# Fitting a nanobody to a DUF2017 protein from Actinokineospora

A surface that mixes acidic and hydrophobic side chains poses a double problem: its nonpolar groups invite burial, while its carboxylates are costly to strip of water unless they receive polar partners. The site considered here, on a DUF2017 domain-containing protein from Actinokineospora, has this character. The binder is a 121-residue nanobody, numbered sequentially along its chain rather than by an antibody convention.

Target sequence: MNEHPRGVARRLVAVTRGGAMDPRGPEGALDVLSGPDHRDRLSAVLRELVEATAGMMLCRADSADAEKAFVLDLRDEEGNPVVVDELDPPVRALVRALLAELNGRPEDTGFQLELALLDDPRFDPVDVLVLALLWTVGSIEWCEEHDAPTPGWLV

Starting nanobody: QVQLVESGGGSVQAGGSLRLSCAASGYTSNITITAWFRQAPGKGDERVAVIRPLIGDTNYADSVKGRFTISQDNAKNTVYLQMNSLKPEDTALYYCASGRYNFRSLRFTNWGQGTQVTVSS

A model of the two together, with the target as the first chain:
């Protein structure tokens, strides 16, 4: 049975936020991503997470001019700038997917998510999903701390 | 900044069991993924198990699925590999690796020295 990507994303966000561990583990939650179409289903889940994160980020930047292009100021733990082009390829693609969504370019979002999931033995697609989850959870936590709205389907 | 030390290796007869430990020290709060690898003589490295505690995910190589179990004790900063129904082909140097998610890389950044497992017929 194929679950809707939003349902999968919601469950993964809940697990990430609560830390609760089903004895069967979230491997059961990830089983819907198994099989020959798993890349397409994972891409759909990633898209939901990226869209939710972008939406929450746009609410944070409520004074931003809608016609301006968004940029991300990436910093490492020491505060040093991080150049997007120097990131590992799947991380770079995920960052660019977020930027595309922030700038209202959904066809570019999909393209970048396909790049993030390209078959490369150095990288596990599940790790791309975890990174996107961390962004979404961080955005939710910020919104809750500041009494800002979150997408109703997500929490 | 994170150091990984394996223990629990040794010799066992086929059908036996061993439990490996991967003890982490240093800035362990940054660890968000841990994996066990093995290298058998004349073969390349194989990732046998991975644990991703943030999403509660565990995954196994087909060659060990059903026989090996990865688990974590957060209080001890230790990841375990329970190896049951051992076979001679499980003979290898077993080592752990860890990392964390960030905007730079998805690669493992810390590697242990390894512990030898020898399974005799």
């Amino acid at each position: 049975m194929n679950e809707h990507p939003r349902g999968v994303a919601r469950r993964l966000v809940a697990v990430t936020r609560g830390g609760a561990m089903d004895p069967r583990g979230p491997e059961g939650a990830l089983d819907v991503l198994s099989g020959p179409d798993h890349r397409d289903r994972l891409s759909a889940v990633l898209r939901e997470l990226v869209e939710a994160t972008a939406g929450m980020m746009l609410c944070r930047a409520d004074s931003a001019d809608a016609e301006k292009a968004f940029v991300l100021d990436l910093r490492d733990e020491e505060g040093n700038p991080v150049v997007v082009d120097e990131l590992d390829p799947p991380v770079r693609a995920l960052v660019r997917a977020l930027l595309a969504e922030l700038n209202g370019r959904p066809e570019d979002t999909g393209f970048q998510l396909e790049l993030a999931l390209l078959d490369d033995p150095r990288f596990d697609p599940v790790d791309v999903l975890v990174l996107a989850l961390l962004w979404t959870v961080g955005s939710i936590e910020w919104c809750e701390e500041h009494d800002a709205p979150t997408p109703g389907w997500l929490v | 900044q994170v150091q990984l030390v394996e223990s629990g290796g040794g010799s066992v007869q086929a059908g036996g069991s061993l439990r490996l430990s991967c003890a982490a020290s240093g800035y362990t709060s940054n660890i968000t993924i841990t994996a066990w690898f093995r290298q058998a003589p004349g073969k390349g490295d194989e990732r046998v198990a991975v644990i991703r505690p943030l999403i509660g995910d565990t995954n196994y190589a087909d060659s060990v699925k059903g026989r090996f179990t990865i688990s974590q004790d957060n209080a001890k900063n230790t990841v375990y590999l329970q190896m049951n129904s051992l076979k001679p082909e499980d003979t290898a140097l077993y080592y752990c690796a860890s990392g964390r998610y960030n905007f730079r890389s998805l690669r493992f950044t810390n590697w242990g020295q390894g512990t030898q497992v020898t399974v005799s017929s």

All structures and all shifts in binding described here are computational predictions, and none has been checked by experiment. Each step is compared with the parent sequence, meaning the best design up to that point. Changes are always made in the binder.

## Pro53→Ala

Pro53 lies in CDR2 and makes no stable contact with the target. The alanine variant is predicted to bind about as tightly as the parent sequence, which is retained. Ala53 also stays clear of the target, although the binder's Leu54 now touches target Thr16 and its Ile55 touches target Leu30. The proline ring seems dispensable for shaping this loop.

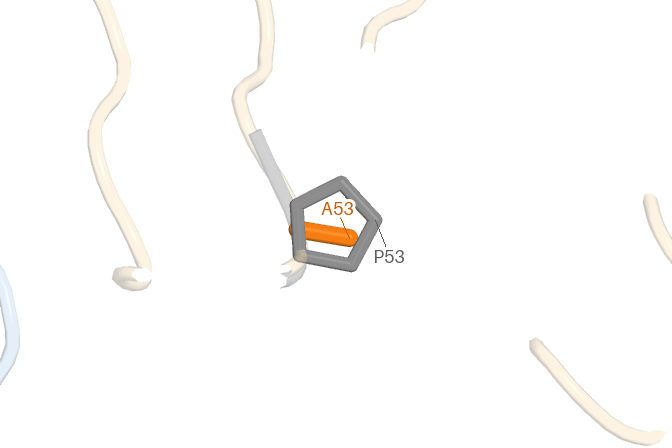
Pro53→Ala, with the old side chain gray and the new one orange; target residues, blue in the close-ups, are too distant to appear here. Dashes in these pictures mark polar contacts in a single prediction; the text follows the consensus of the predictions, so the two can differ.

## Arg52→Trp

Arg52 of CDR2 forms salt bridges with the target's Asp124 and Asp127 and rests against its Val126. With tryptophan here, the nanobody is predicted to bind much more weakly, and the change is discarded. No reliable complex emerges. A bulky, neutral indole probably cannot replace a guanidinium group that compensates two carboxylates at once.

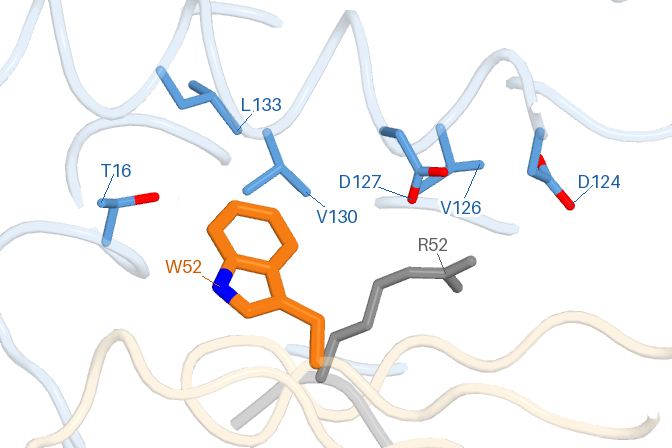
Arg52→Trp near target Asp124, Val126, Asp127 and Val130.

## Leu106→Ala

In CDR3, Leu106 lies against target Pro90, Val91, Phe123 and Asp127, while its backbone hydrogen-bonds to Asp88. The alanine variant is predicted to bind far more weakly and is set aside. Its position on the target is uncertain. Alanine could still offer the backbone bond, so the likely loss is the leucine's nonpolar bulk.

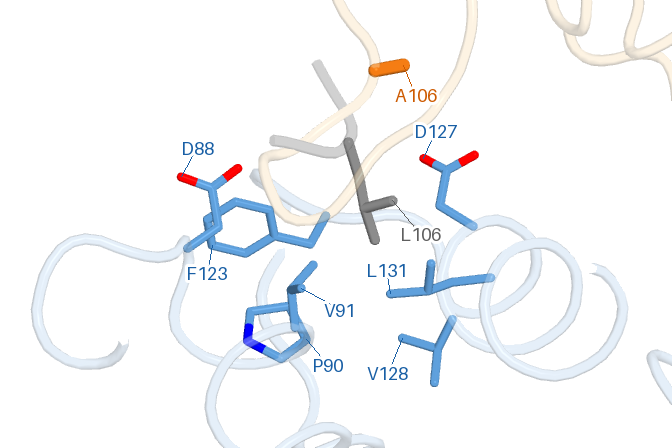
Leu106→Ala among target Asp88, Pro90, Val91, Phe123 and Asp127.

## Arg107→Ile

The adjacent Arg107 pairs with target Asp88 but also sits near the like charge of target Arg122. Isoleucine gives a design predicted to bind much more weakly, so arginine stays. The variant has no dependable docking arrangement. The salt bridge appears to be worth more than relief from any repulsion.

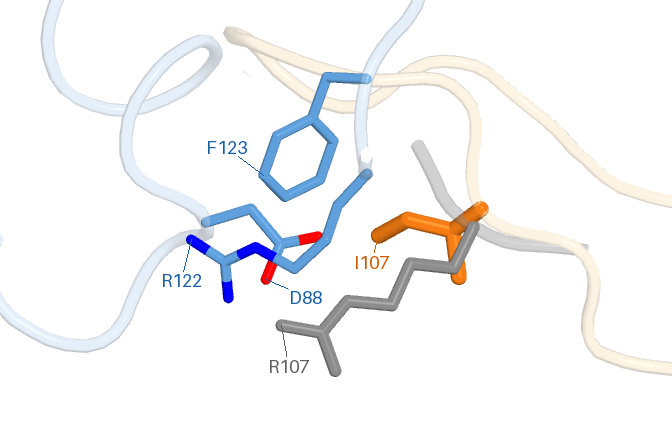
Arg107→Ile beside target Asp88, Arg122 and Phe123.

## Leu54→Gly + Tyr101→Trp

Leu54 of CDR2 touches target Leu134. Tyr101 of CDR3 lies across target Asp127, Val130 and Leu134 and hydrogen-bonds to the aspartate. The double variant is predicted to bind far more weakly and is not kept. It cannot be placed on the target with confidence. Glycine removes a nonpolar contact and tryptophan replaces the phenol with a larger ring system, so either or both could be responsible.

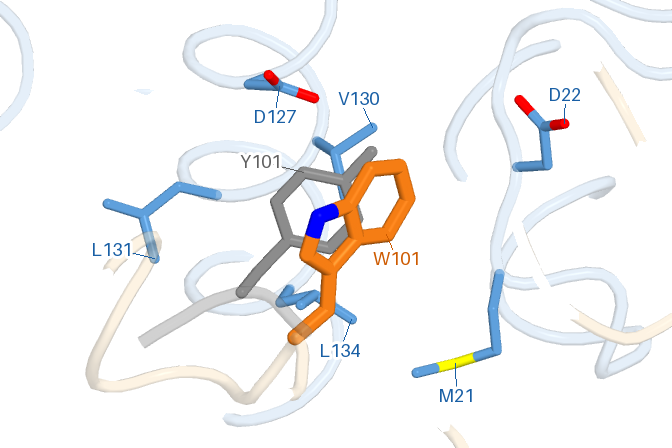
Tyr101→Trp, one of the two changes, near target Asp127, Val130, Leu131 and Leu134.

## Asn30→Arg

Asn30, in CDR1, has no lasting contact with the target. The arginine variant is predicted to bind more tightly and becomes the parent sequence. Arg30 hydrogen-bonds to the backbone of target Val15 and Thr16, plausibly because its longer side chain reaches carbonyls that asparagine cannot. Elsewhere, the binder's Ile31, Leu54 and Arg107 gain contacts with target Leu134, Thr16 and Phe123, respectively. The binder's Arg100 no longer packs against target Glu77 but keeps its salt bridge.

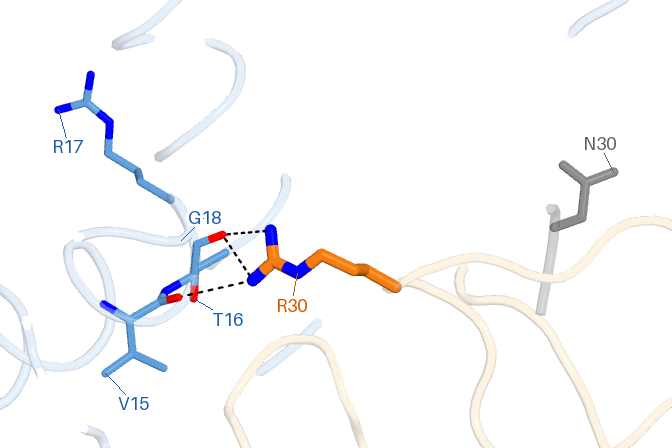
Asn30→Arg, with the two designs superimposed, beside target Val15, Thr16, Arg17 and Gly18.

## Leu106→Gly

In the new parent sequence, Leu106 contacts target Val91, Asp127 and Val128 and keeps its backbone bond to Asp88. With glycine, the design is predicted to bind much more weakly, and leucine is retained. No convincing complex results. As with alanine, a hydrophobic hollow is probably left empty, and glycine may also loosen the loop.

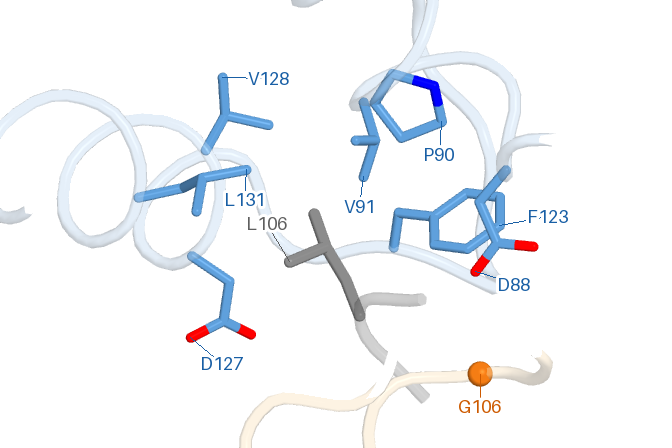
Leu106→Gly in superposition, among target Asp88, Val91, Asp127 and Val128.

## Asp57→Glu

Asp57 of CDR2 rests against target Leu30. Lengthening it by one methylene yields a variant predicted to bind far more weakly, which is dropped. Glu57 touches both Leu30 and Val126 of the target, while the binder's Arg30 loses its bond to target Thr16 and its Leu106 loses contact with target Val128. Pressing a carboxylate farther into nonpolar surroundings may displace the binder, though the contacts only partly explain so large an effect.

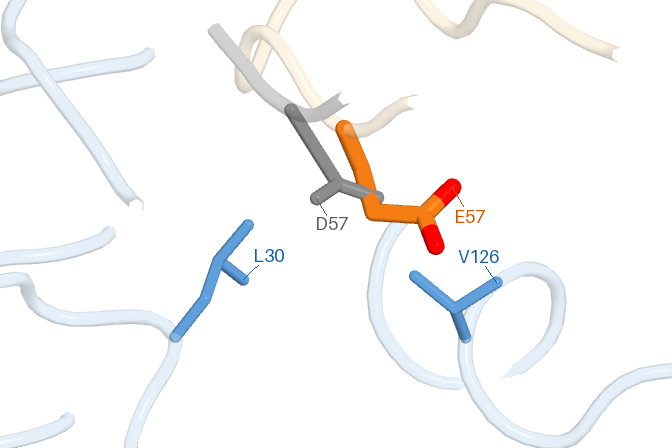
Asp57→Glu next to target Leu30 and Val126.

## Ile31→Pro + Leu106→Val

Ile31 of CDR1 touches target Leu134, and Leu106 sits against target Val91, Asp127 and Val128. Changed together, they give a design predicted to bind much more weakly, and the parent sequence stands. Pro31 makes no stable contact, and the binder's Arg30 and Leu54 both lose their interactions with target Thr16. Val106 keeps the backbone bond and touches target Val91, Phe123 and Asp127, but not Val128. Proline may distort CDR1 and valine may underfill the hollow; their effects cannot be separated.

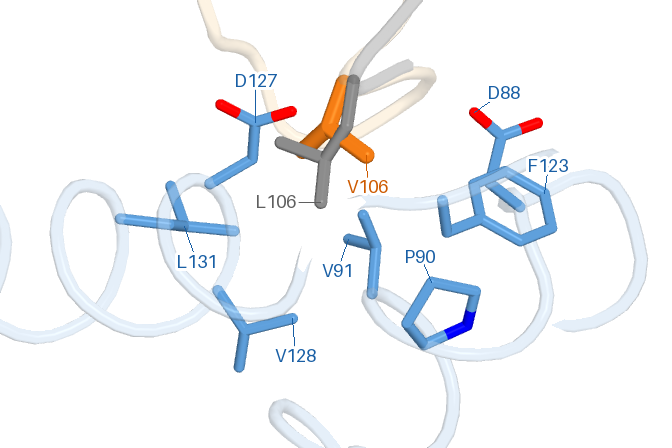
Leu106→Val, one of the two changes, among target Val91, Phe123, Asp127 and Val128.

## Phe108→Tyr

Phe108 belongs to CDR3 but does not engage the target steadily. The tyrosine variant is predicted to bind more tightly and is carried forward. Tyr108 makes no stable target contact either, so the contacts do not explain the gain. An influence on loop conformation is possible but speculative.

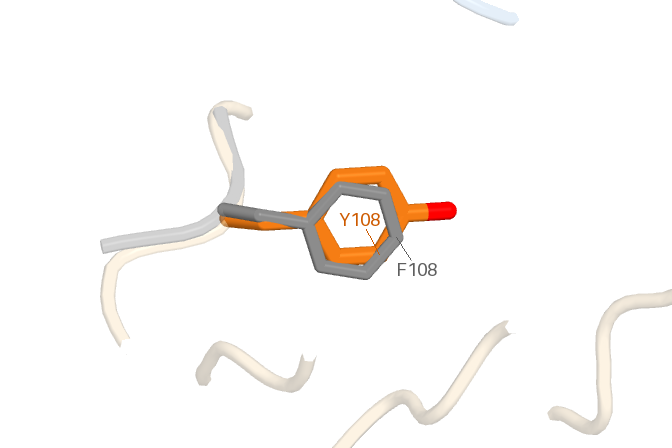
Phe108→Tyr, with no target residue near enough to be drawn.

## Leu54→Val + Phe103→Ile

Leu54 now touches target Thr16 and Leu134, while Phe103 of CDR3 lies against target Leu74 and Trp135. The design carrying both changes is predicted to bind more tightly and becomes the parent sequence. Val54 only grazes target Val15, Thr16, Val130 and Leu134. Ile103 keeps both of the phenylalanine's partners and adds target Leu87, and the binder's Arg104 gains contact with target Val82 and a hydrogen bond to the backbone of Pro81. A compact, branched residue may seat CDR3 better, but neither change is tested alone.

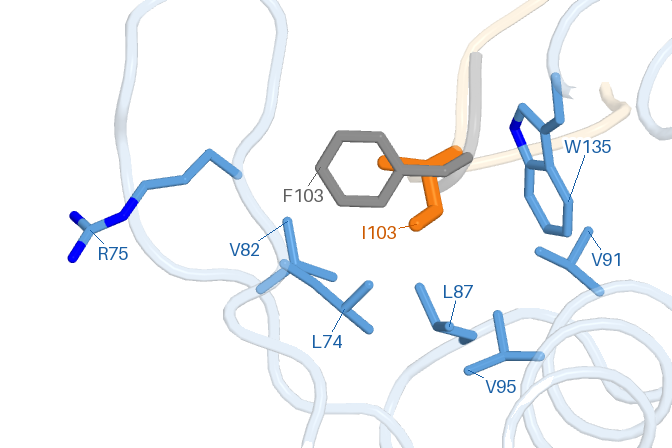
Phe103→Ile, one of the two changes, among target Leu74, Leu87, Val95 and Trp135.

## Asn102→Leu

Asn102 of CDR3 makes only glancing contact with target Glu77 and Leu131. The leucine variant is predicted to bind far more weakly and is discarded. Its docking is uncertain, and such sparse contacts do not account for the loss. The asparagine may support the loop's shape or suit the polar surroundings of the glutamate.

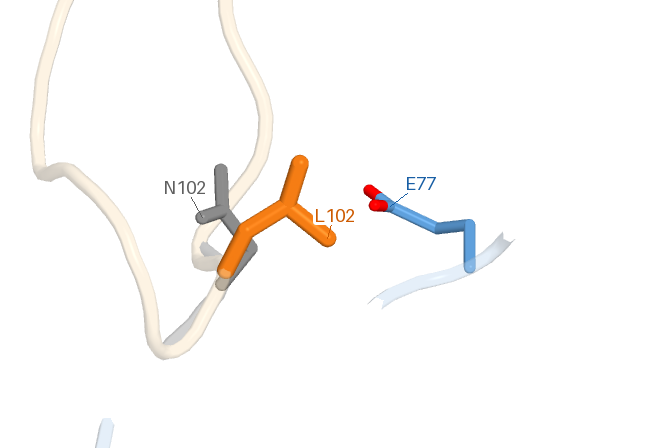
Asn102→Leu near target Glu77.

## Leu106→Ala in the later parent sequence

Alanine is tried again at position 106, where leucine still contacts target Val91, Asp127 and Val128 and bonds through its backbone to Asp88. The variant is predicted to bind much more weakly and is not adopted. Once more, no reliable complex forms, which suggests that gains elsewhere have not reduced the need for this side chain.

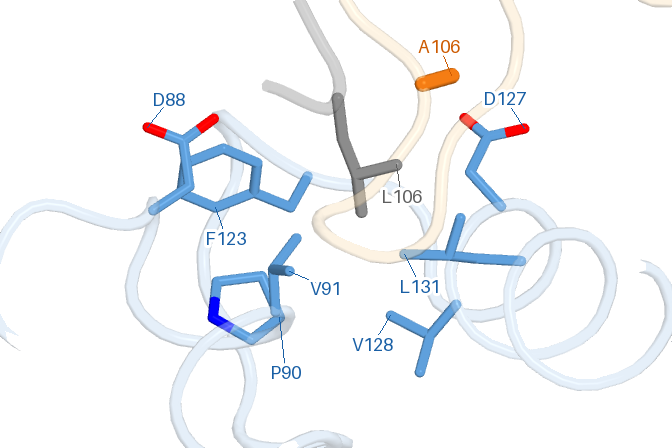
Leu106→Ala in superposition, among target Asp88, Val91, Asp127 and Val128.

## Ile31→Leu

Ile31 still rests on target Leu134. With its isomer leucine, the nanobody is predicted to bind about equally well, and the parent sequence is unchanged. Leu31 preserves the contact. The binder's Ile55 gains a contact with target Leu30, while its Arg30 loses one with target Gly19. Either branching pattern seems able to cover this spot.

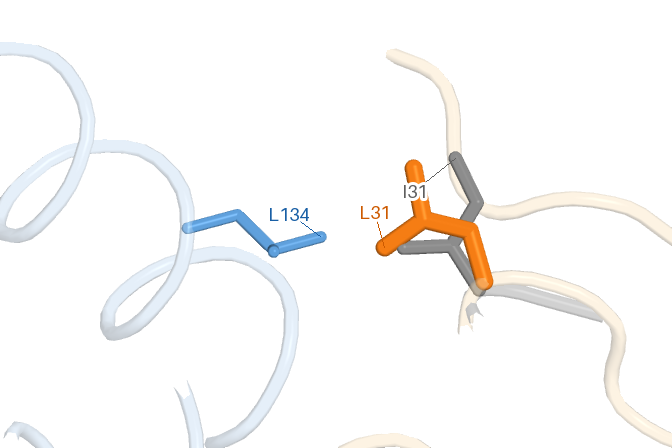
Ile31→Leu beside target Leu134.

## Ile103→Met + Arg107→Gly

Ile103 contacts target Leu74, Leu87 and Trp135. Arg107 pairs with target Asp88 and lies against Phe123, near Arg122. The double variant is predicted to bind far more weakly and is set aside. Met103 retains only Trp135, and Gly107 has no stable contact. The binder's Arg104 gains a backbone bond to target Asp88 but stops packing against Asp76, and its Arg30 leaves target Gly19. Losing the Arg107 salt bridge is a plausible cause, given the earlier isoleucine result, although methionine may contribute.

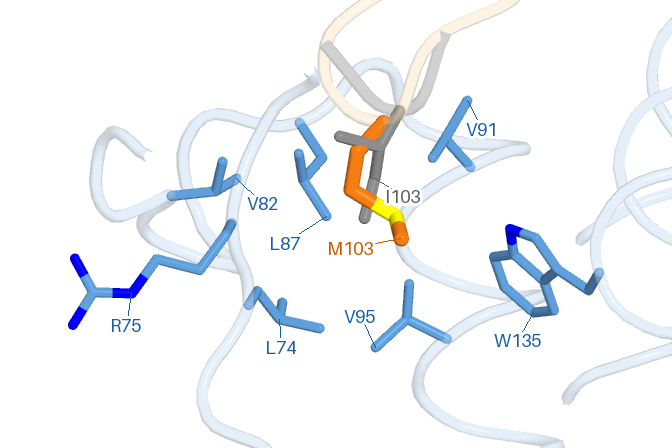
Ile103→Met, one of the two changes, among target Leu74, Leu87 and Trp135.

## Arg104→Lys

Arg104 of CDR3 forms a salt bridge with target Asp76, lies against Asp76 and Val82, and hydrogen-bonds to the backbone of Pro81. The lysine variant is predicted to bind with essentially unchanged strength, and arginine is kept. Lys104 preserves the interactions with Asp76 but not the others. The binder's Ile103 and Arg30 also lose target Leu87 and Gly19, respectively. Positive charge therefore appears to be this position's main contribution.

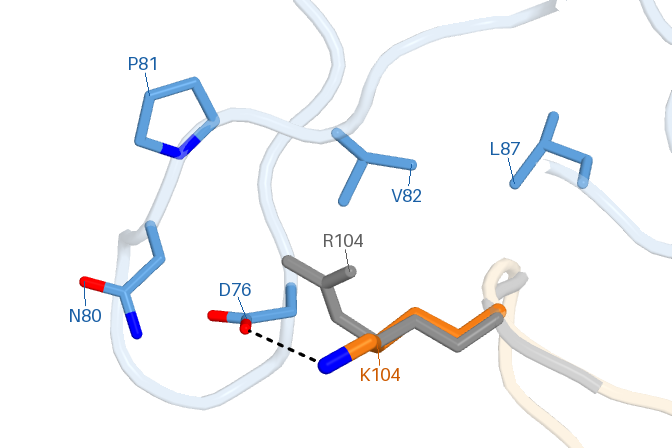
Arg104→Lys near target Asp76, Pro81 and Val82.

## What the target asks of a binder

The best design carries Asn30→Arg + Leu54→Val + Phe103→Ile + Phe108→Tyr. It is predicted to bind much more tightly than the starting nanobody, through a confidently modelled interface.

Final nanobody: QVQLVESGGGSVQAGGSLRLSCAASGYTSRITITAWFRQAPGKGDERVAVIRPVIGDTNYADSVKGRFTISQDNAKNTVYLQMNSLKPEDTALYYCASGRYNIRSLRYTNWGQGTQVTVSS

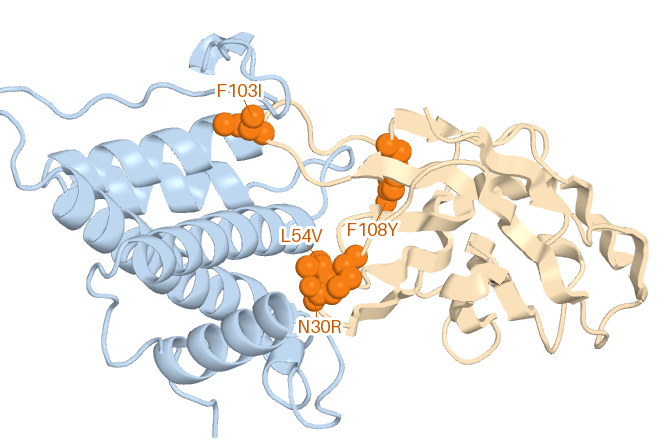
The final complex, with the target pale blue, the binder pale orange and the side chains that differ from the start as orange spheres.

The predictions favor a binder that meets the target's carboxylates with positive charge: Arg52 for Asp124 and Asp127, Arg107 for Asp88, and arginine or lysine at 104 for Asp76. The binder's framework Arg47 and CDR3 Arg100 add salt bridges to target Asp124 and Glu77, though neither is varied. Arg30 extends the interface to the target backbone at Thr16.

On the nonpolar surface, the predictions favor leucine at binder position 106, against target Val91 and Val128, and isoleucine or leucine at 31, against target Leu134. Ile103 covers target Leu74, Leu87 and Trp135, although its benefit is seen only together with Val54. Tyr101, changed only as part of a pair, suits the boundary between the two chemistries, bonding to target Asp127 while covering Val130 and Leu134. Tyr108 is preferred to phenylalanine for reasons that remain unclear.

The predictions argue against shrinking the binder's Leu106, replacing Arg52 or Arg107 with hydrophobic residues, lengthening Asp57 to glutamate, or putting leucine in place of Asn102, however little that residue appears to touch.